Mutating a minibinder against a DNA polymerase beta domain protein

The target is the DNA polymerase, beta domain protein region, from the TACK group.

Target sequence: MGELRRLAQELGAVVYLFGSYARGDFVLDSDVDIVVVSKRFEGVGYLDRVAAVRALLPPDIGFDVIALTPGEFEERLGSSFYKEISKYWIKIEP

Starting binder sequence: PTREERRMRGLRAVEDLVHPLAKPIMPEIERRFGPSQEQSEIINMLVLRILRDILRAILARLMQ

Predicted structure:
């Protein structure tokens, strides 16, 4: 959790934790699933956004990253994927 | 360097390799399958996970 708050601060981002870590059913080596929402991704290619996020995270934990602008995030909220994860995700703010 | 230091250096190298390896893959998936933007975002997450896991397995064998 401290790593995700620091990430949010570094990128001026909101981080949404989902998957097994958010549901509380994770095992020792489970991946940590996150959506990172930042205005700083505007004008940045998707792979470069994800690379920037992963460079700020410790390499010994398996993070799965989706990196979106606020506008993109709003567009996604209507999809079945985001409707499902939003039922239980944990919002982490700077 | 200690064994833990070598392990952490290896794990950082794995993370550094994941994105260069994904770069040729994602455009091919997009060209060939025409996913929506949301599908591409989820597919990219999966591709990176698979690549990381492959590279970590290789690292584990090298560290034996």

All structures and outcomes here are computed rather than measured, and reflect how a predictive model judges each variant's interface.

1. What happens with glutamate in place of Gln37, in the binder's second helix? Prediction: the variant ranks far worse, and the starting design remains the running best. Gln37 rests against target Arg76. Glutamate turns that contact into a salt bridge, and binder His19 gains a hydrogen bond to target Asp48. Both look favorable, so the contacts do not explain the drop.

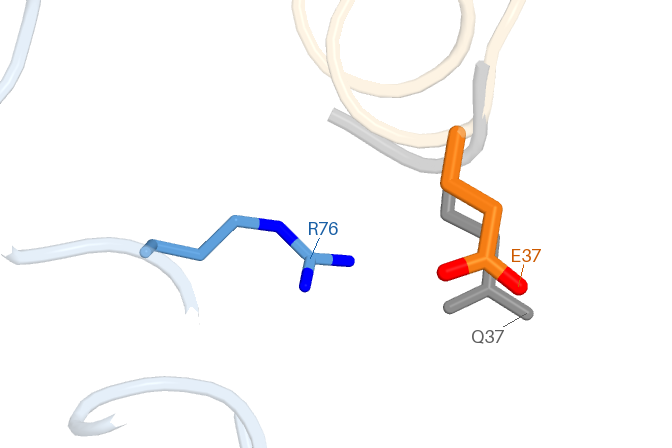
Glutamate in place of Gln37 beside target Arg76, with the old side chain gray, the new one orange and the target residue blue. Only one of the repeated predictions is pictured each time, with dashes for its possible hydrogen bonds; the text counts only contacts that most of the models share.

2. How does arginine fare in place of Glu15, in the binder's first helix? Prediction: it is strongly deleterious and is not kept. Glu15 forms a salt bridge with target Arg54 and touches Pro59, whereas arginine lies against target Arg54 and Ala55. Trading an attraction for neighboring positive charges may be costly in this setting. Binder Arg12 and Glu38 also lose their hydrogen bonds to the target.

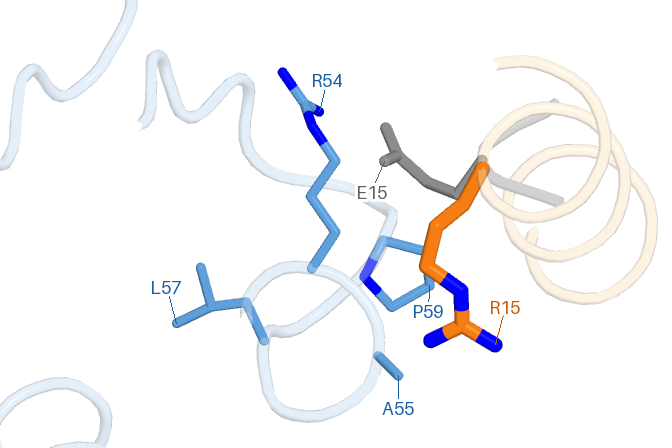
Arginine in place of Glu15, with target Arg54, Ala55, Leu57 and Pro59.

3. What if arginine in place of Glu15 comes with glutamine in place of Leu48 and serine in place of Ala57, both in the second helix? Prediction: the combination ranks better and becomes the running best. Leu48 has a nonpolar contact with target Val50, while Gln48 hydrogen bonds to target Arg54. Arg15 now touches target Arg54 and Pro59 and hydrogen bonds to the Leu57 backbone, a bond that binder Arg12 gives up. Binder position 57 has no lasting contact either way. A polar partner for Arg54 may make Arg15 easier to accommodate, but no single mutation can take the credit.

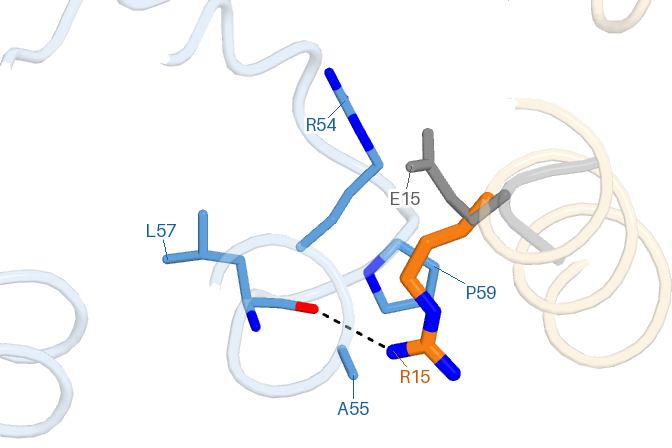
Arginine in place of Glu15 in the combined variant, with target Arg54, Ala55, Leu57 and Pro59.

4. What does tyrosine do in place of Met45, in the second helix? Prediction: it ranks far worse, so methionine stays. Met45 fits against target Phe18, Asp64 and Ile66. Tyrosine keeps these neighbors and adds a hydrogen bond to target Asp33, but binder Arg56 loses its bond to the backbone of target Pro59. A rigid ring may suit this space less well than a flexible chain.

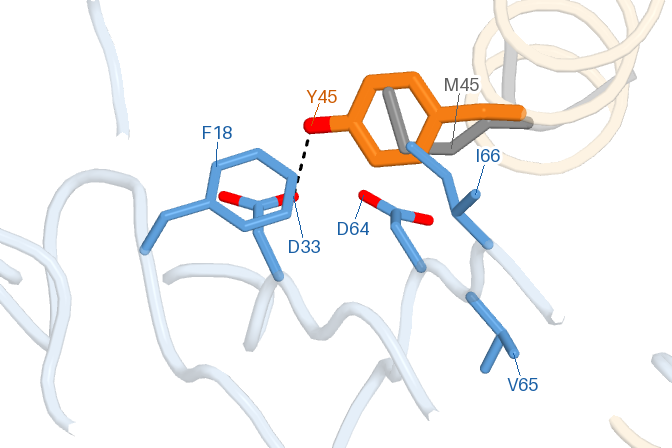
Tyrosine in place of Met45, with target Phe18, Asp33, Asp64 and Ile66.

5. What about arginine in place of Asp53, further along that helix? Prediction: the mutation is beneficial and joins the running best. Asp53 holds a negative charge near target Asp31, and arginine replaces that repulsion with a salt bridge. Charge matching is the likely reason, since binder Arg49 and Arg52 already pair with the same acidic patch.

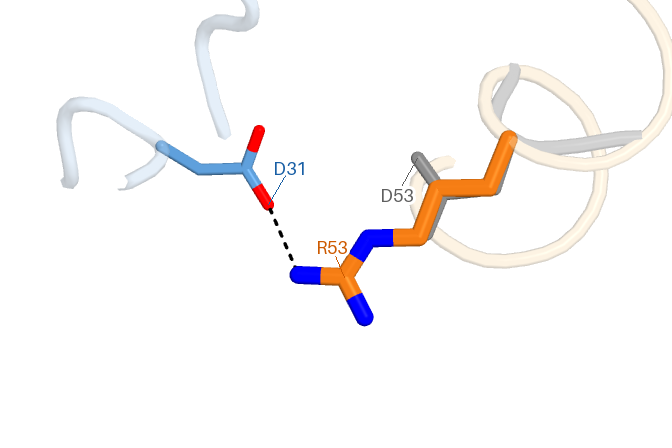
Arginine in place of Asp53, with target Asp31.

6. How does the first helix take tryptophan in place of Val18? Prediction: the design ranks worse, and valine is retained. Val18 only grazes target Arg54, while tryptophan spreads over target Leu47, Val50, Ala51 and Arg54. However, binder Gln48 loses its hydrogen bond to Arg54, and binder Met8 leaves target Asp60. The large ring may disturb more than it adds.

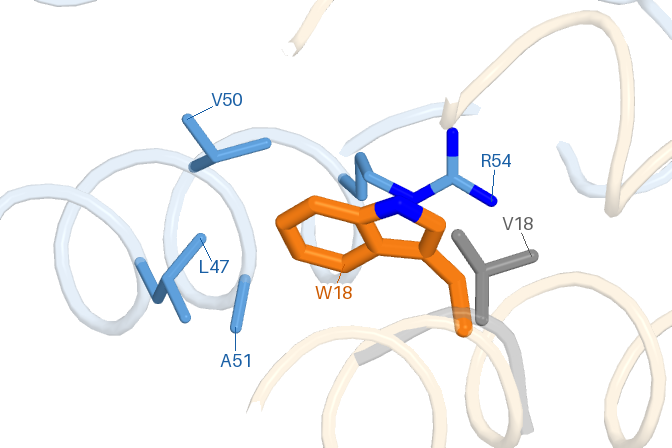
Tryptophan in place of Val18, with target Leu47, Val50, Ala51 and Arg54.

7. What follows from tyrosine in place of Phe33, in the first helix? Prediction: the step is neutral and is not carried forward. Neither ring has a persistent contact with the target, so the added hydroxyl presumably has little to offer the interface.

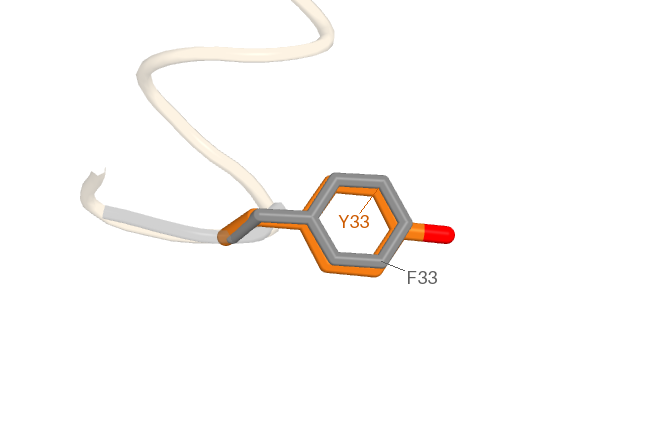
Tyrosine in place of Phe33, with no target residue near enough to draw.

8. What is the effect of valine in place of Pro20, also in the first helix? Prediction: this variant ranks better and is the new running best. Neither residue makes a lasting target contact, and binder Arg15 actually loses its contacts with target Leu57 and Pro59, so the interface offers no explanation. One possibility is a steadier helix, because valine has the backbone amide hydrogen that proline lacks.

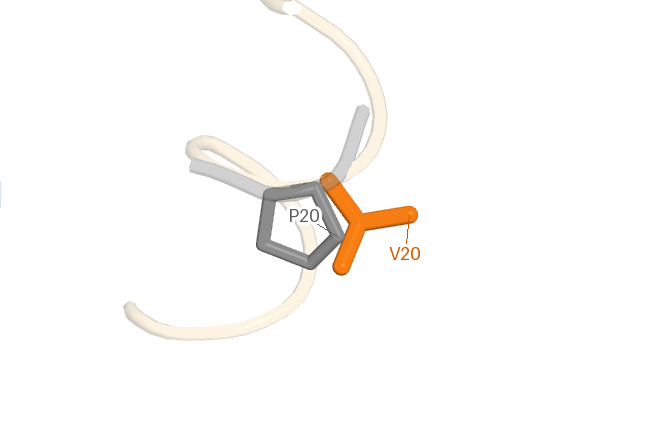
Valine in place of Pro20, with no target residue near enough to draw.

9. How does phenylalanine do in place of Glu41, in the second helix? Prediction: it is strongly deleterious, and glutamate stays. Glu41 lies against target Tyr46 and Leu68 and forms a salt bridge with Arg76, although target Glu72 is close. Phenylalanine touches Tyr46, Leu68 and Arg76 but cannot pair charges, and binder Gln37 and Glu38 lose contact with Arg76. The salt bridge seems to be worth more than relief from the nearby negative charge.

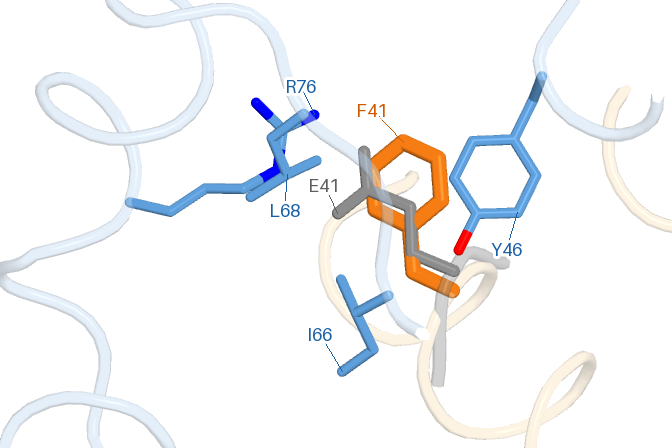
Phenylalanine in place of Glu41, with target Tyr46, Ile66, Leu68 and Arg76.

10. What happens with proline in place of Arg7, early in the first helix? Prediction: it ranks worse and is set aside. Arg7 just brushes target Asp60, and proline has no regular contact. The cost may come from straining the helix or from removing a positive charge near that aspartate.

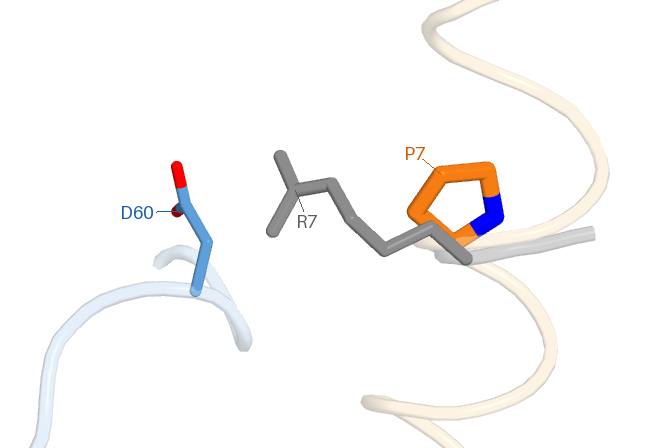
Proline in place of Arg7, with target Asp60.

11. What if the second helix carries valine in place of Glu38, asparagine in place of Glu41 and lysine in place of Arg56? Prediction: together they rank far worse, and none is kept. Val38 stays against target Arg76 and Ser79 but loses the hydrogen bond to Ser79 and the contact with Tyr82. Asn41 offers Arg76 a hydrogen bond instead of a salt bridge. Lys56 skims target Asp60 and lacks arginine's bond to the Pro59 backbone. Any of these losses could matter, and this step cannot separate them.

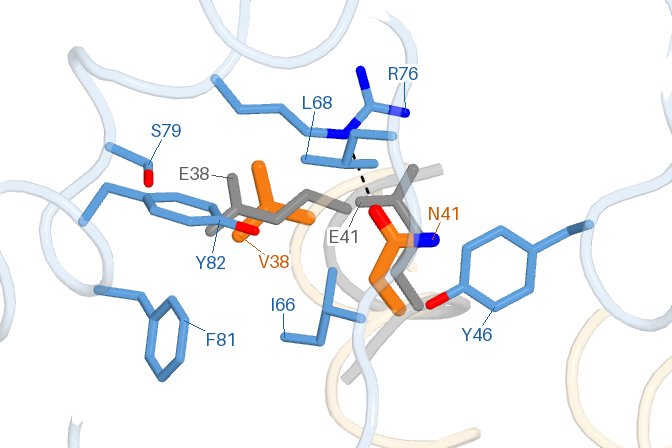
Asparagine in place of Glu41 and valine in place of Glu38, with target Tyr46, Ile66, Arg76, Ser79 and Tyr82.

12. How does isoleucine fare in place of Met26, in the first helix? Prediction: the mutation is deleterious, leaving the running best unchanged. Met26 sits against target Leu47, which isoleucine hardly reaches. Both are hydrophobic, so methionine's longer, unbranched chain is probably what counts.

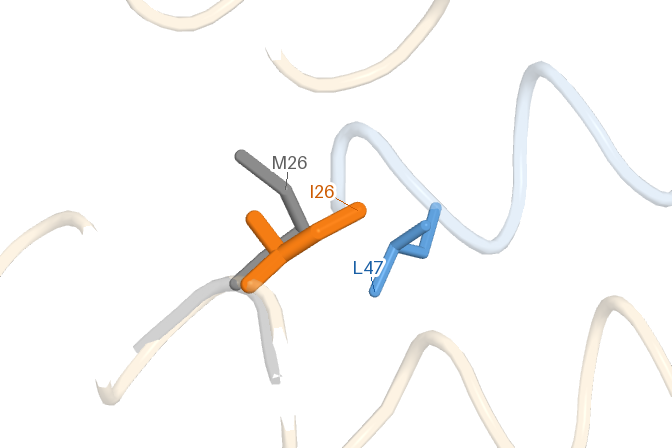
Isoleucine in place of Met26, with target Leu47.

13. What about proline in place of Gln37? Prediction: it ranks about the same, and glutamine is retained. In the running best, Gln37 hydrogen bonds to target Glu72 and leans on Arg76. Proline keeps only a faint touch on Arg76, and binder Glu38 leaves target Tyr82. These contacts appear dispensable, which suggests that the drop in step 1 has more to do with adding glutamate than with removing glutamine.

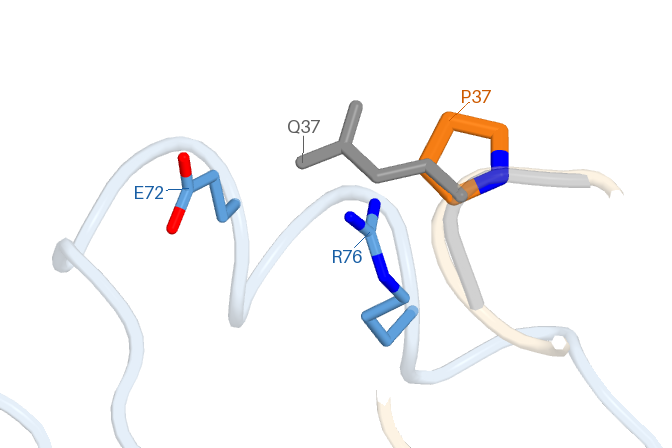
Proline in place of Gln37, with target Glu72 and Arg76.

14. What comes of tyrosine in place of Gln37, aspartate in place of Gln48 and asparagine in place of Arg56? Prediction: the set is strongly deleterious and is dropped. Asp48 gains a salt bridge with target Arg54, but Tyr37 and Asn56 have no stable target contact, and binder Glu38 no longer rests against target Arg76 or Tyr82. The losses along the second helix may outweigh the new charge pair, though no one mutation can be blamed.

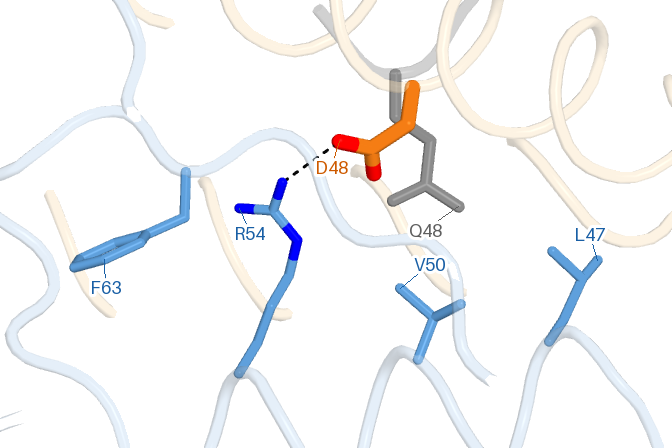
Aspartate in place of Gln48, with target Leu47, Val50, Arg54 and Phe63.

15. What does tyrosine do in place of His19, in the first helix? Prediction: the change is neutral, so histidine stays. Both rings lie against target Leu47 and Ala51. Tyrosine adds a hydrogen bond to target Asp48, which may bring little where water can serve as a partner instead.

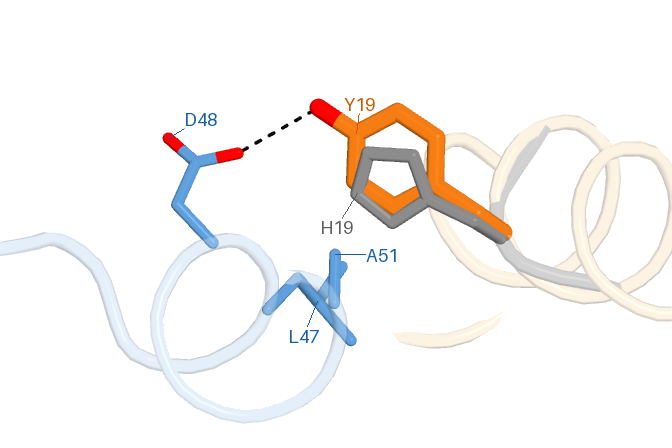
Tyrosine in place of His19, with target Leu47, Asp48 and Ala51.

16. How does the same helix take phenylalanine in place of Leu11? Prediction: it ranks roughly level with the running best and is not adopted. Either side chain covers target Pro59 and Asp60, so leucine seems sufficient for this loop. Binder Arg7 gains a salt bridge with Asp60, with no evident benefit.

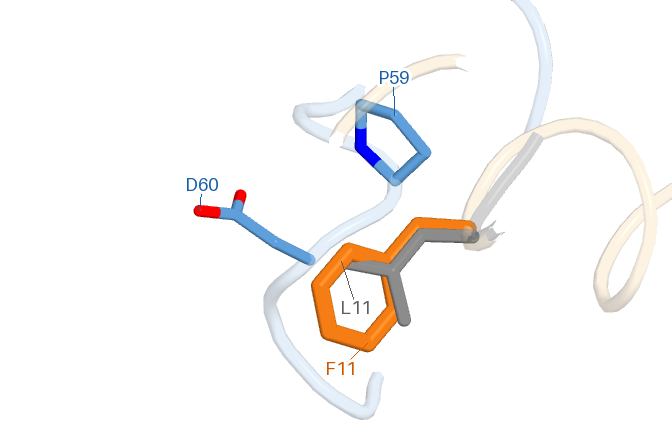
Phenylalanine in place of Leu11, with target Pro59 and Asp60.

17. What is the effect of tryptophan in place of His19? Prediction: the variant ranks worse and is not kept. Tryptophan preserves the contacts with target Leu47 and Ala51 and hydrogen bonds to the Leu47 backbone. Yet binder Met26 loses touch with Leu47, and binder Gln37 parts from target Glu72 and Arg76. Since tyrosine is tolerated, the bigger ring may be crowding out Met26, echoing step 12.

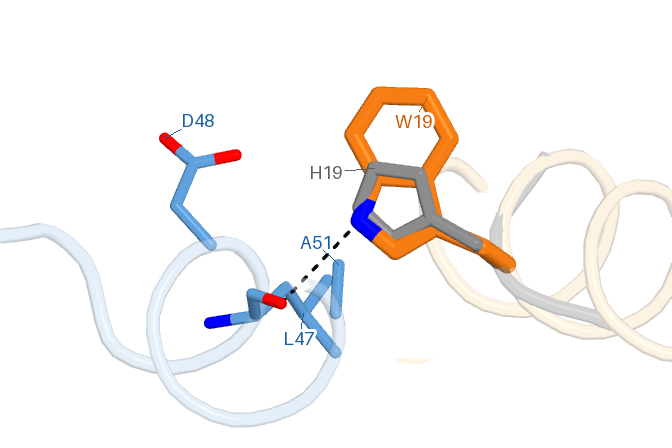
Tryptophan in place of His19, with target Leu47, Asp48 and Ala51.

18. What happens with tyrosine in place of Glu41? Prediction: it ranks far worse, and glutamate remains. Like phenylalanine, tyrosine meets target Tyr46, Leu68 and Arg76 without a salt bridge, and binder Gln37 loses its bond to target Glu72. A hydroxyl apparently cannot stand in for the negative charge.

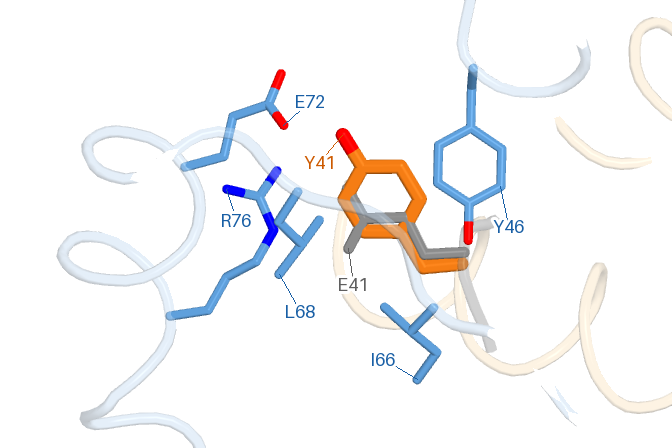
Tyrosine in place of Glu41, with target Tyr46, Leu68, Glu72 and Arg76.

The overall best design is the one from step 8, carrying Arg15, Val20, Gln48, Arg53 and Ser57. It ranks far better than the start, and its interface is predicted with confidence.

Final binder sequence: PTREERRMRGLRAVRDLVHVLAKPIMPEIERRFGPSQEQSEIINMLVQRILRRILRSILARLMQ

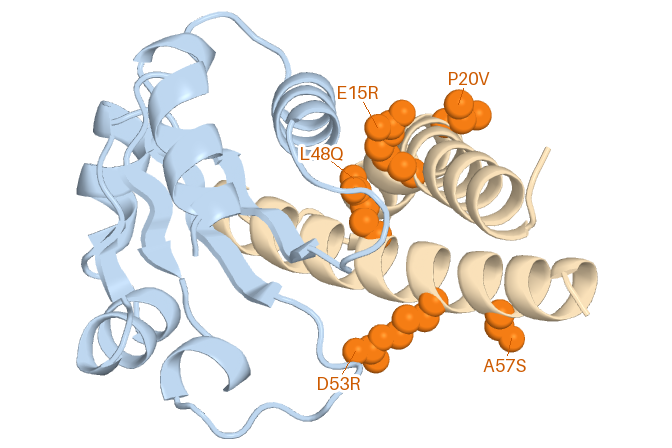
The whole final complex, with the target pale blue, the binder pale orange and the side chains that differ from the start as orange spheres.

For this target, the predictions favor matched charges along the binder's second helix. Arginines at binder positions 49, 52 and 53 face the acidic patch of target Asp31, Asp33 and Asp64, although only position 53 is tested directly. Binder Glu41 pairs with target Arg76, and every variant without it ranks far worse. The best design also has hydrogen bonds from binder Glu38, Gln48 and Arg56 to target Ser79, Arg54 and the Pro59 backbone, respectively, but these positions are only mutated in combinations.

On the target's nonpolar surfaces, the predictions favor fit over bulk. That means flexible methionines at binder positions 26 and 45, against target Leu47 and Ile66, with histidine or tyrosine at 19 and leucine or phenylalanine at 11. They disfavor tryptophan at binder positions 18 and 19, isoleucine at 26, glutamate at 37, aromatic rings at 41, tyrosine at 45 and proline at 7 or 20, even where the mutation adds an attractive-looking contact.